Interviewer: The target is the carrier domain of the PKS-NRPS hybrid synthetase psoA from Aspergillus fumigatus: TPTEARLRDVWKNVLGDIASSIPIRRSSDFFSVGGNSLILLALKAEIAQVFGVGLSVSELFQASTLELLAARLDGTS

The starting antibody Fv, numbered sequentially along each chain, is: VH: QVQLVQSGAEVKKPGASVKVSCKASGYTFTHYNLNWMRQAPGQGLEWMGWINPKDGDTTYADKFQGRVTFTLDTSISTAYMELSRLRSDDTAVYYCARPNWKENGGALAYWGQGTLVTVSS VL: DVVMTQSPLSLPVTLGQPASISCRSSQSLLRSAGYTELHWYLQKPGQSPQLLIYLVSNRASGVPDRFSGSGSGTDFTLKISRVEAEDVGVYYCMQNLHLPPTFGQGTKLEIK

Predicted structure:
């Protein structure tokens, strides 16, 4: 989806070199592709910047795959 | 429709503090970070930071770190910006704004009307 | 911080004529997915800034089609094909890719 595409770019930016050799798919889990709790805070900040959406840390842990997080963002009105 | 309505103009002396309010309506207050900007007379715009209304997390621009505090009252959908130890060069119009990402990406689509803060001795 | 540099800073234009405003960023705003968080705002006299163009080239709702944006990387342009009296004000570019978000100095458009 368009939201997934935009979010994939955000993940690539936040993960940096970690993401350069790894395909990021709809089912990819942020922590499985090299994310950690420190990088998660960077993800939270990037989502706020790109989408303007304020997510909590707990929401990011619960929606840790690309498709789940994109669905959460699509549900923001 | 989305509205951000700010408190009225303030006149302060150097060394004092000011607290500007921004009351949101027309959307779910906790869905978007609320951004604060300022604009000195005849000058450009400067981002001061944002607050995440879901968990209260704040990010302040380095220039304002230590002098600015963002707070919330979610029961009345209102955000506050408090700037302390005011100097004459803090004279500016202060704005709150939020994005509308589905329509406009990260661009700040909705702005308050602005609050003039004048700091003079 | 990413510095946004606008030119010209003052732009007197004859009604009905085109206008062009340049914005340059000190760092690239390119992204792998093609989303560039470069936006333009118009602040009419006595008003709050209003969103004009988002993501380089997309007009915000209600913005006339005489306004267009273009550019990539570090160089961006706002064009007005035929300036009208209501276009008077200060135009700002803004980048929102790198924290902190930063604005250009502004370009004051005036009718001469």

Designer: All structures and binding outcomes here are computed predictions, with no measurements behind them.

Interviewer: With H: and L: marking the antibody's heavy and light chains, and target residues unprefixed, the first round is H:N52L. If built, would it beat the starting design at binding the target?

Designer: Probably not; it is predicted to fall short. H:N52, in CDR-H2, rests against G54 and hydrogen-bonds to the backbone of L55. Leucine is similar in size, but its side chain cannot make that bond, which may explain the loss. The variant has no reliable modelled placement.

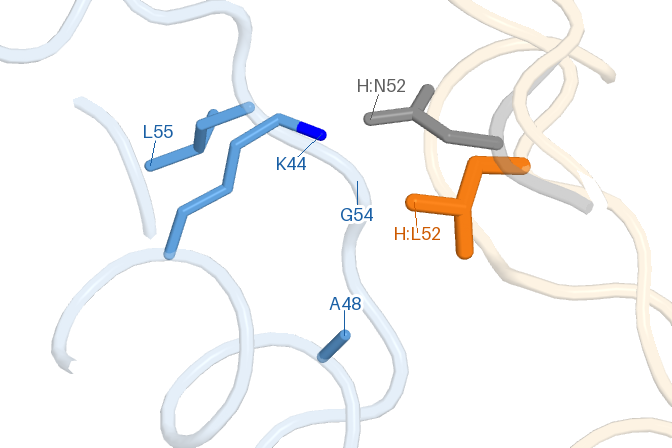
H:N52L near K44, A48, G54 and L55, with the old side chain gray, the new one orange and target residues blue. Only one of the repeated predictions is pictured each time, with dashes for its possible hydrogen bonds; the text counts only contacts that most of the models share.

Interviewer: Does H:Y32H with L:E37K gain or lose affinity against the parent sequence, the best design so far?

Designer: It loses predicted affinity. H:Y32 in CDR-H1 lies against G52 and T76, while L:E37 in CDR-L1 only grazes V50. Histidine offers a smaller ring and lysine reverses a charge. Either could matter, and the new contacts are too uncertain to tell.

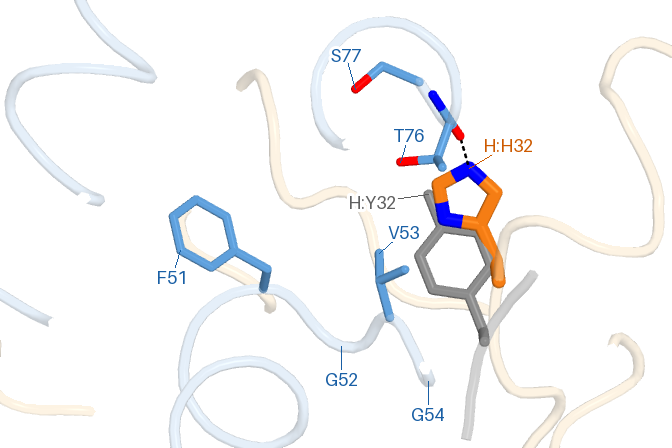
H:Y32H with target residues including G52, V53 and T76.

Interviewer: Is H:D55P with L:L97F favourable or unfavourable for binding?

Designer: Unfavourable, by prediction. Proline removes the salt bridge from H:D55 to K44 and may constrain CDR-H2. L:L97 in CDR-L3 just brushes E46 and Q49. Without a dependable model of the new complex, I can't say whether phenylalanine fits there.

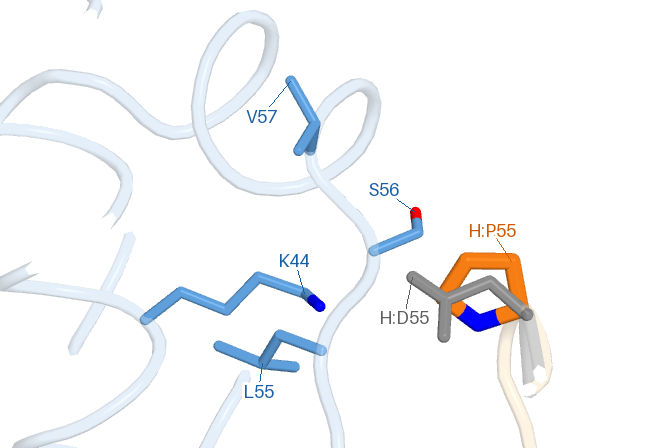
H:D55P laid onto the earlier design's pose, near K44, L55, S56 and V57.

Interviewer: What's the binding outcome of L:L99Q?

Designer: No meaningful shift is predicted. The CDR-L3 leucine sits against Q49, whereas glutamine hardly reaches it. That packing seems to contribute little, and the parent sequence stays as it is.

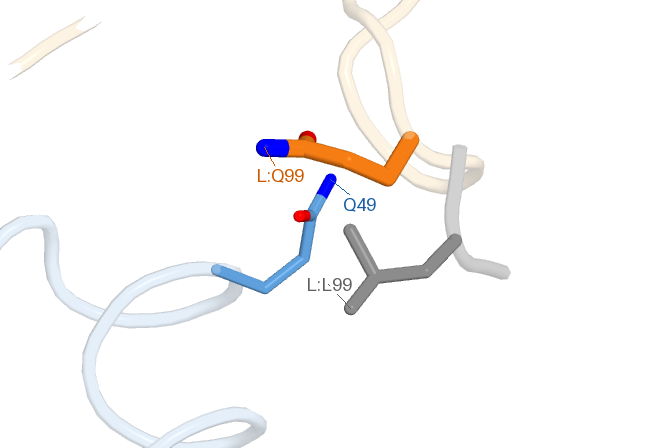
L:L99Q beside the target's Q49.

Interviewer: What do H:Y32N and L:S32T together do to binding?

Designer: They weaken predicted binding, and leave the docking uncertain. Asparagine removes the ring that meets G52 and T76. L:S32 hydrogen-bonds to D9 through both backbone and side chain; threonine keeps a hydroxyl but adds a methyl group that needs room. This round cannot separate the two effects.

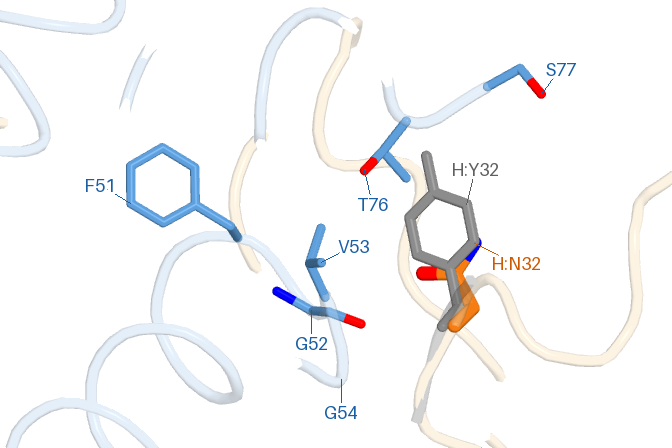
H:Y32N laid onto the earlier design's pose, near G52, V53 and T76.

Interviewer: Assuming a variant with H:D57E and H:G105W were built, would it bind better than the parent sequence?

Designer: Probably not; it is expected to do worse. H:D57 also forms a salt bridge with K44, and glutamate carries that charge on a longer arm. H:G105 in CDR-H3 lies just within reach of R6 and V50, where tryptophan could be too bulky. Both explanations are inferences, since no trustworthy arrangement emerges.

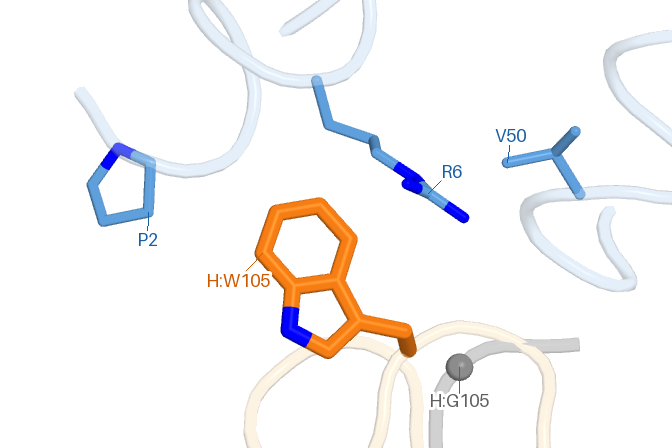
H:G105W near the target's P2, R6 and V50.

Interviewer: Tell me whether L:Y35Q gains or loses affinity.

Designer: Neither; computed affinity is about the same. The CDR-L1 tyrosine leans on R6, and glutamine only skims it. L:R31 also loses its contact with N13. The ring appears dispensable here, but the substitution is not carried forward.

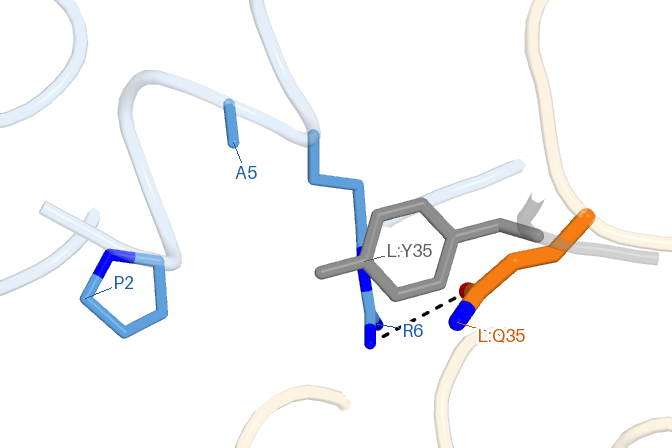
L:Y35Q near the target's P2, A5 and R6.

Interviewer: Is H:D55G with L:Y35F favourable or unfavourable?

Designer: Unfavourable in the prediction, with no clear binding position. Glycine deletes the carboxylate that pairs with K44, while phenylalanine keeps a ring that could still meet R6. Since L:Y35 tolerates the bigger change to glutamine, I suspect H:D55G, though it isn't isolated here.

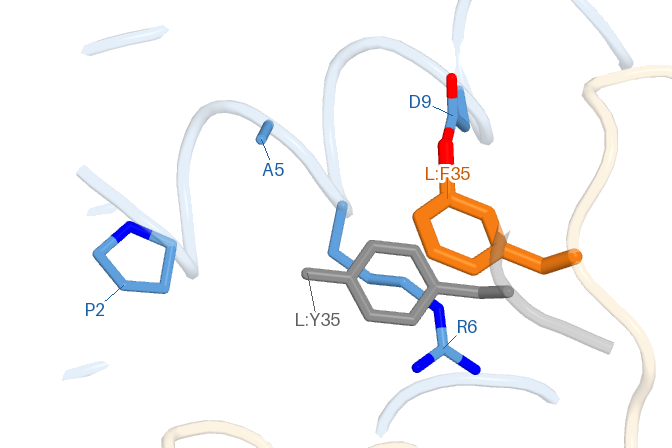
L:Y35F near the target's P2, A5, R6 and D9.

Interviewer: What's the binding outcome of H:N52D?

Designer: A predicted reduction. Aspartate has nearly asparagine's shape, but lacks the amide group that can donate a hydrogen bond to the L55 backbone. Its own contacts are unresolved. With leucine also losing, the likely requirement is the amide itself, beyond size or polarity.

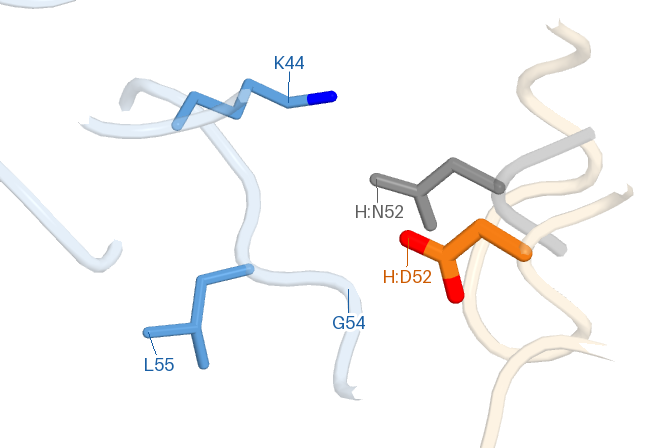
H:N52D beside the target's K44, G54 and L55.

Interviewer: What does H:Y32N do to binding on its own?

Designer: It weakens modelled binding, so this substitution is harmful even without L:S32T. The complex cannot be placed reliably, but a short polar side chain probably cannot replace tyrosine's broad surface against G52 and T76.

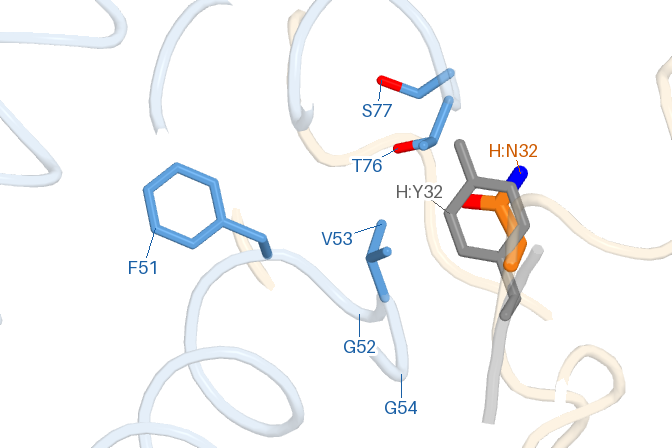
H:Y32N with the target's F51 through G54, T76 and S77.

Interviewer: Would H:G106L, if built, beat the parent sequence?

Designer: Probably not; its predicted binding is weaker. H:G106 brings CDR-H3 close enough for a hydrogen bond between its backbone and that of V50. Leucine may obstruct that approach or alter the loop's shape, although there is no convincing structure to show which.

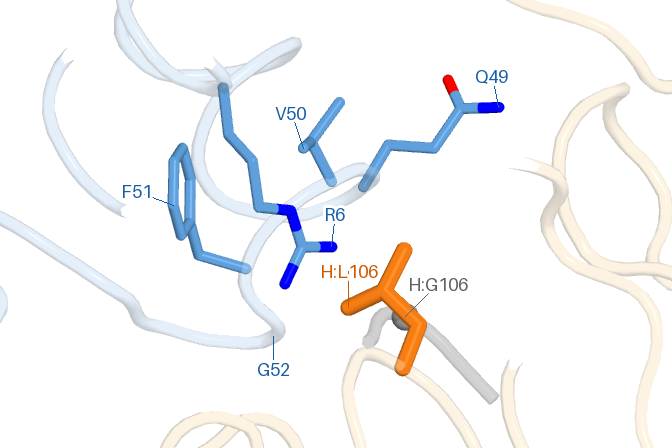
H:G106L near the target's R6 and Q49 through G52.

Interviewer: Does L:P101H gain or lose affinity?

Designer: It gains a great deal of predicted affinity, and this variant becomes the parent sequence. The CDR-L3 proline scarcely meets Q49, whereas histidine hydrogen-bonds to it. Glutamine's amide can both donate and accept, so a polar ring that reaches it is a plausible partner.

The heavy chain's contacts shift too. H:H31 gains packing with V53 and L73 and a hydrogen bond to the L73 backbone. Both H:H31 and H:Y32 lose their packing with T76, and H:K102 loses its bond to the D74 backbone. The benefit may therefore include a broader resettling of the interface.

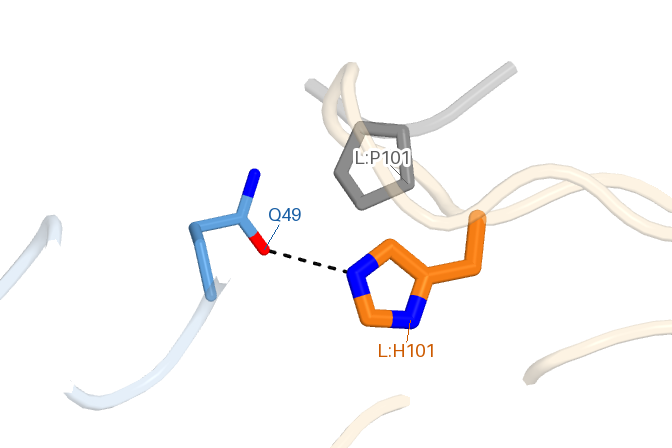
L:P101H beside the target's Q49.

Interviewer: State whether H:D55S is favourable or unfavourable for binding.

Designer: Strongly unfavourable, as computed, and no stable picture of the complex remains. Serine is polar but uncharged, so it cannot keep the salt bridge to K44. This single substitution suggests that the charge matters, which also fits the losses in the pairs containing proline or glycine here.

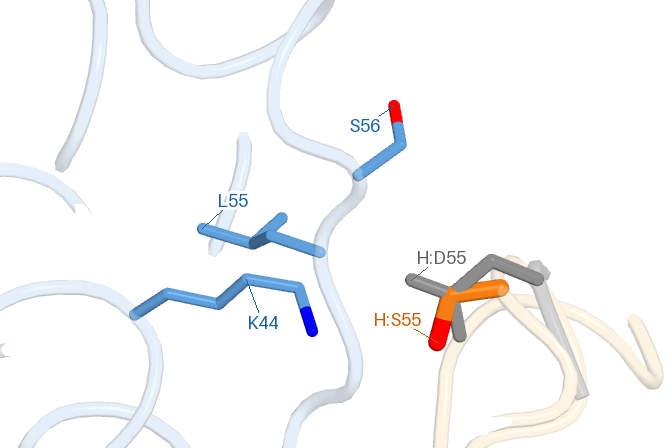
H:D55S laid onto the earlier design's pose, near K44, L55 and S56.

Interviewer: What's the binding outcome of L:Y35D?

Designer: No meaningful change is expected. In the current parent sequence, tyrosine contacts R6 and D9. Aspartate keeps the R6 contact and adds a salt bridge to it, but no longer rests on D9. The new attraction may only offset lost packing and the cost of shedding water. Tyrosine stays.

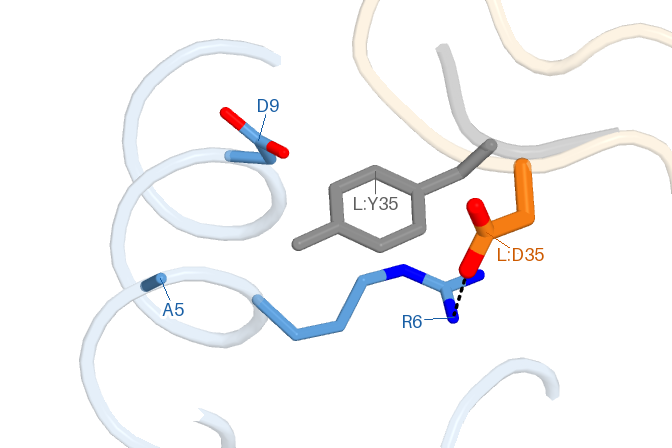
L:Y35D near the target's A5, R6 and D9.

Interviewer: What does L:E37Y do to binding?

Designer: Nothing notable; predicted binding holds steady. L:E37 now forms a salt bridge with R6, which tyrosine exchanges for packing against V50. Elsewhere, H:N33 loses a hydrogen bond to the G54 backbone, and L:R31 no longer sits close to the like-charged R6. These changes may cancel, and glutamate is retained.

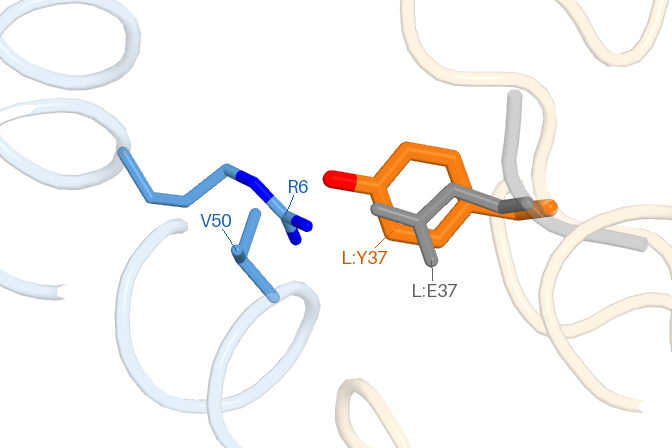
L:E37Y near the target's R6 and V50.

Interviewer: Assuming H:N33M and H:K54S were built together, would they beat the parent sequence?

Designer: Most likely, yes. Predicted binding improves, and both are carried forward. H:M33 keeps the main-chain hydrogen bond with G52. It gives up asparagine's bond to the G54 backbone but lies across A48, G52, V53 and G54, a patch of small, nonpolar residues that should suit a flexible hydrophobic side chain.

H:S54 loses lysine's packing with G54 and E59 and its salt bridge to E59, yet hydrogen-bonds to the S56 backbone as well as that of G54. H:H31 also gains a hydrogen bond to R72, and H:D55 a contact with S56. Neither substitution appears alone, so the credit belongs to the pair.

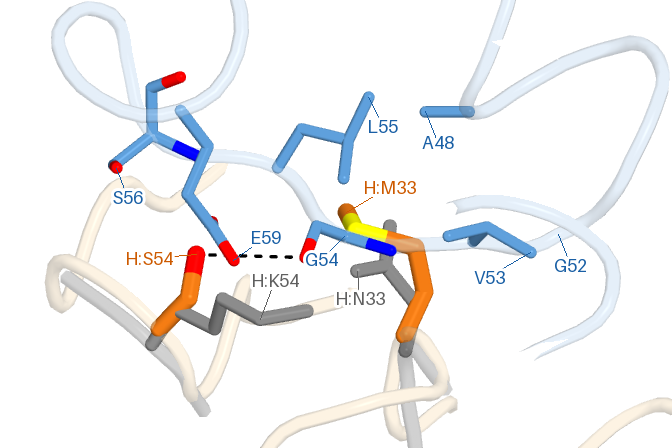
H:N33M and H:K54S with the target's A48, G52 through S56, and E59.

Interviewer: Tell me whether H:W101F with L:Y35F gains or loses affinity.

Designer: It loses modelled affinity and is not kept. H:W101 in CDR-H3 hydrogen-bonds to T3 and D74 and nestles against T3, R6 and F51. Phenylalanine contacts T3, F51, V53 and L73 but makes neither bond. L:F35 still meets R6, as tyrosine does.

Meanwhile H:H31 trades V53, R72 and L73 for T76 and S77, and H:G106 gains a backbone bond with V50. Losing tryptophan's ring NH is a plausible cause, though the pairing leaves that unproven.

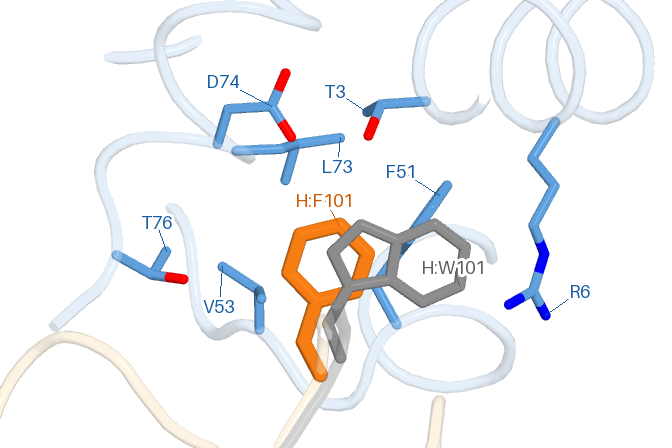
H:W101F with target residues including T3, R6, F51, L73 and D74.

Interviewer: Is H:D55Y with L:H98Y favourable or unfavourable?

Designer: Unfavourable by a large predicted margin. Tyrosine replaces the compact acid that pairs with K44 and touches S56, while L:H98 has only a glancing contact with Q49 to lose. Neither new ring can be located with confidence. The result resembles that of H:D55S, though L:H98Y may contribute.

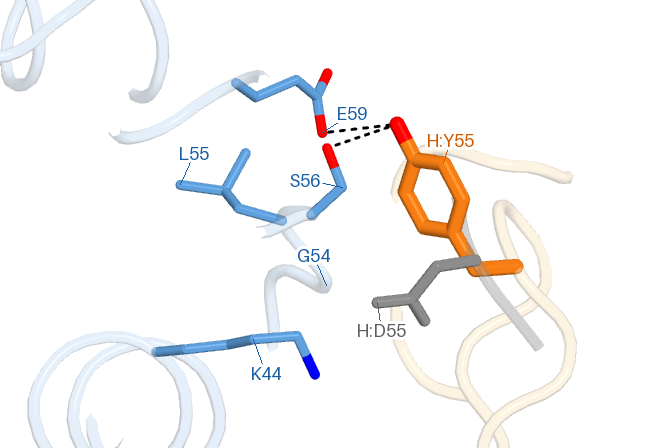
H:D55Y near the target's K44, G54, L55, S56 and E59.

Interviewer: Which design ranks best overall?

Designer: The one carrying L:P101H, H:N33M and H:K54S. It is predicted to bind far better than the start, with moderate confidence in its interface. Its sequence is: VH: QVQLVQSGAEVKKPGASVKVSCKASGYTFTHYMLNWMRQAPGQGLEWMGWINPSDGDTTYADKFQGRVTFTLDTSISTAYMELSRLRSDDTAVYYCARPNWKENGGALAYWGQGTLVTVSS VL: DVVMTQSPLSLPVTLGQPASISCRSSQSLLRSAGYTELHWYLQKPGQSPQLLIYLVSNRASGVPDRFSGSGSGTDFTLKISRVEAEDVGVYYCMQNLHLPHTFGQGTKLEIK

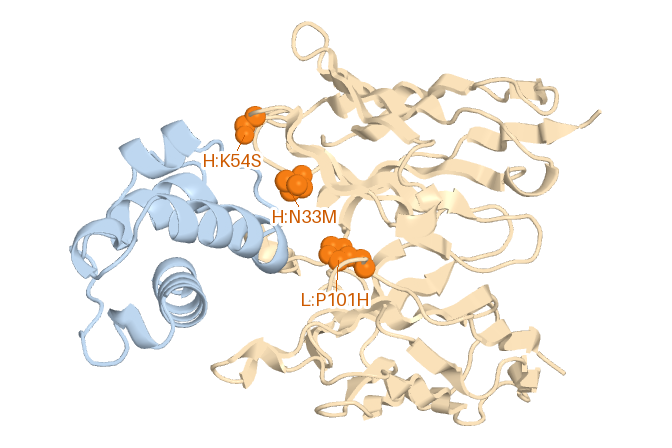
The whole final complex, with the target pale blue, the binder pale orange and side chains that differ from the start as orange spheres.

Interviewer: What does this target want from a binder?

Designer: The predictions favour a hydrogen-bonding partner for Q49, supplied by L:H101, and a compact acid at H:D55 facing K44, alongside H:D57. Along the target's loop from G52 to S56, they favour backbone hydrogen bonds and close packing: the amide of H:N52, the ring of H:Y32, and hydrophobic H:M33 together with small, polar H:S54. In CDR-H3, they support keeping H:G106 small and, less certainly, keeping H:W101, which both packs and hydrogen-bonds.

They argue against removing the charge at H:D55, replacing H:N52 with leucine or aspartate, shrinking H:Y32, or adding bulk at H:G106. L:Y35, L:E37 and L:L99 tolerate the single substitutions tried, but none improves predicted binding, even when it adds a salt bridge to R6.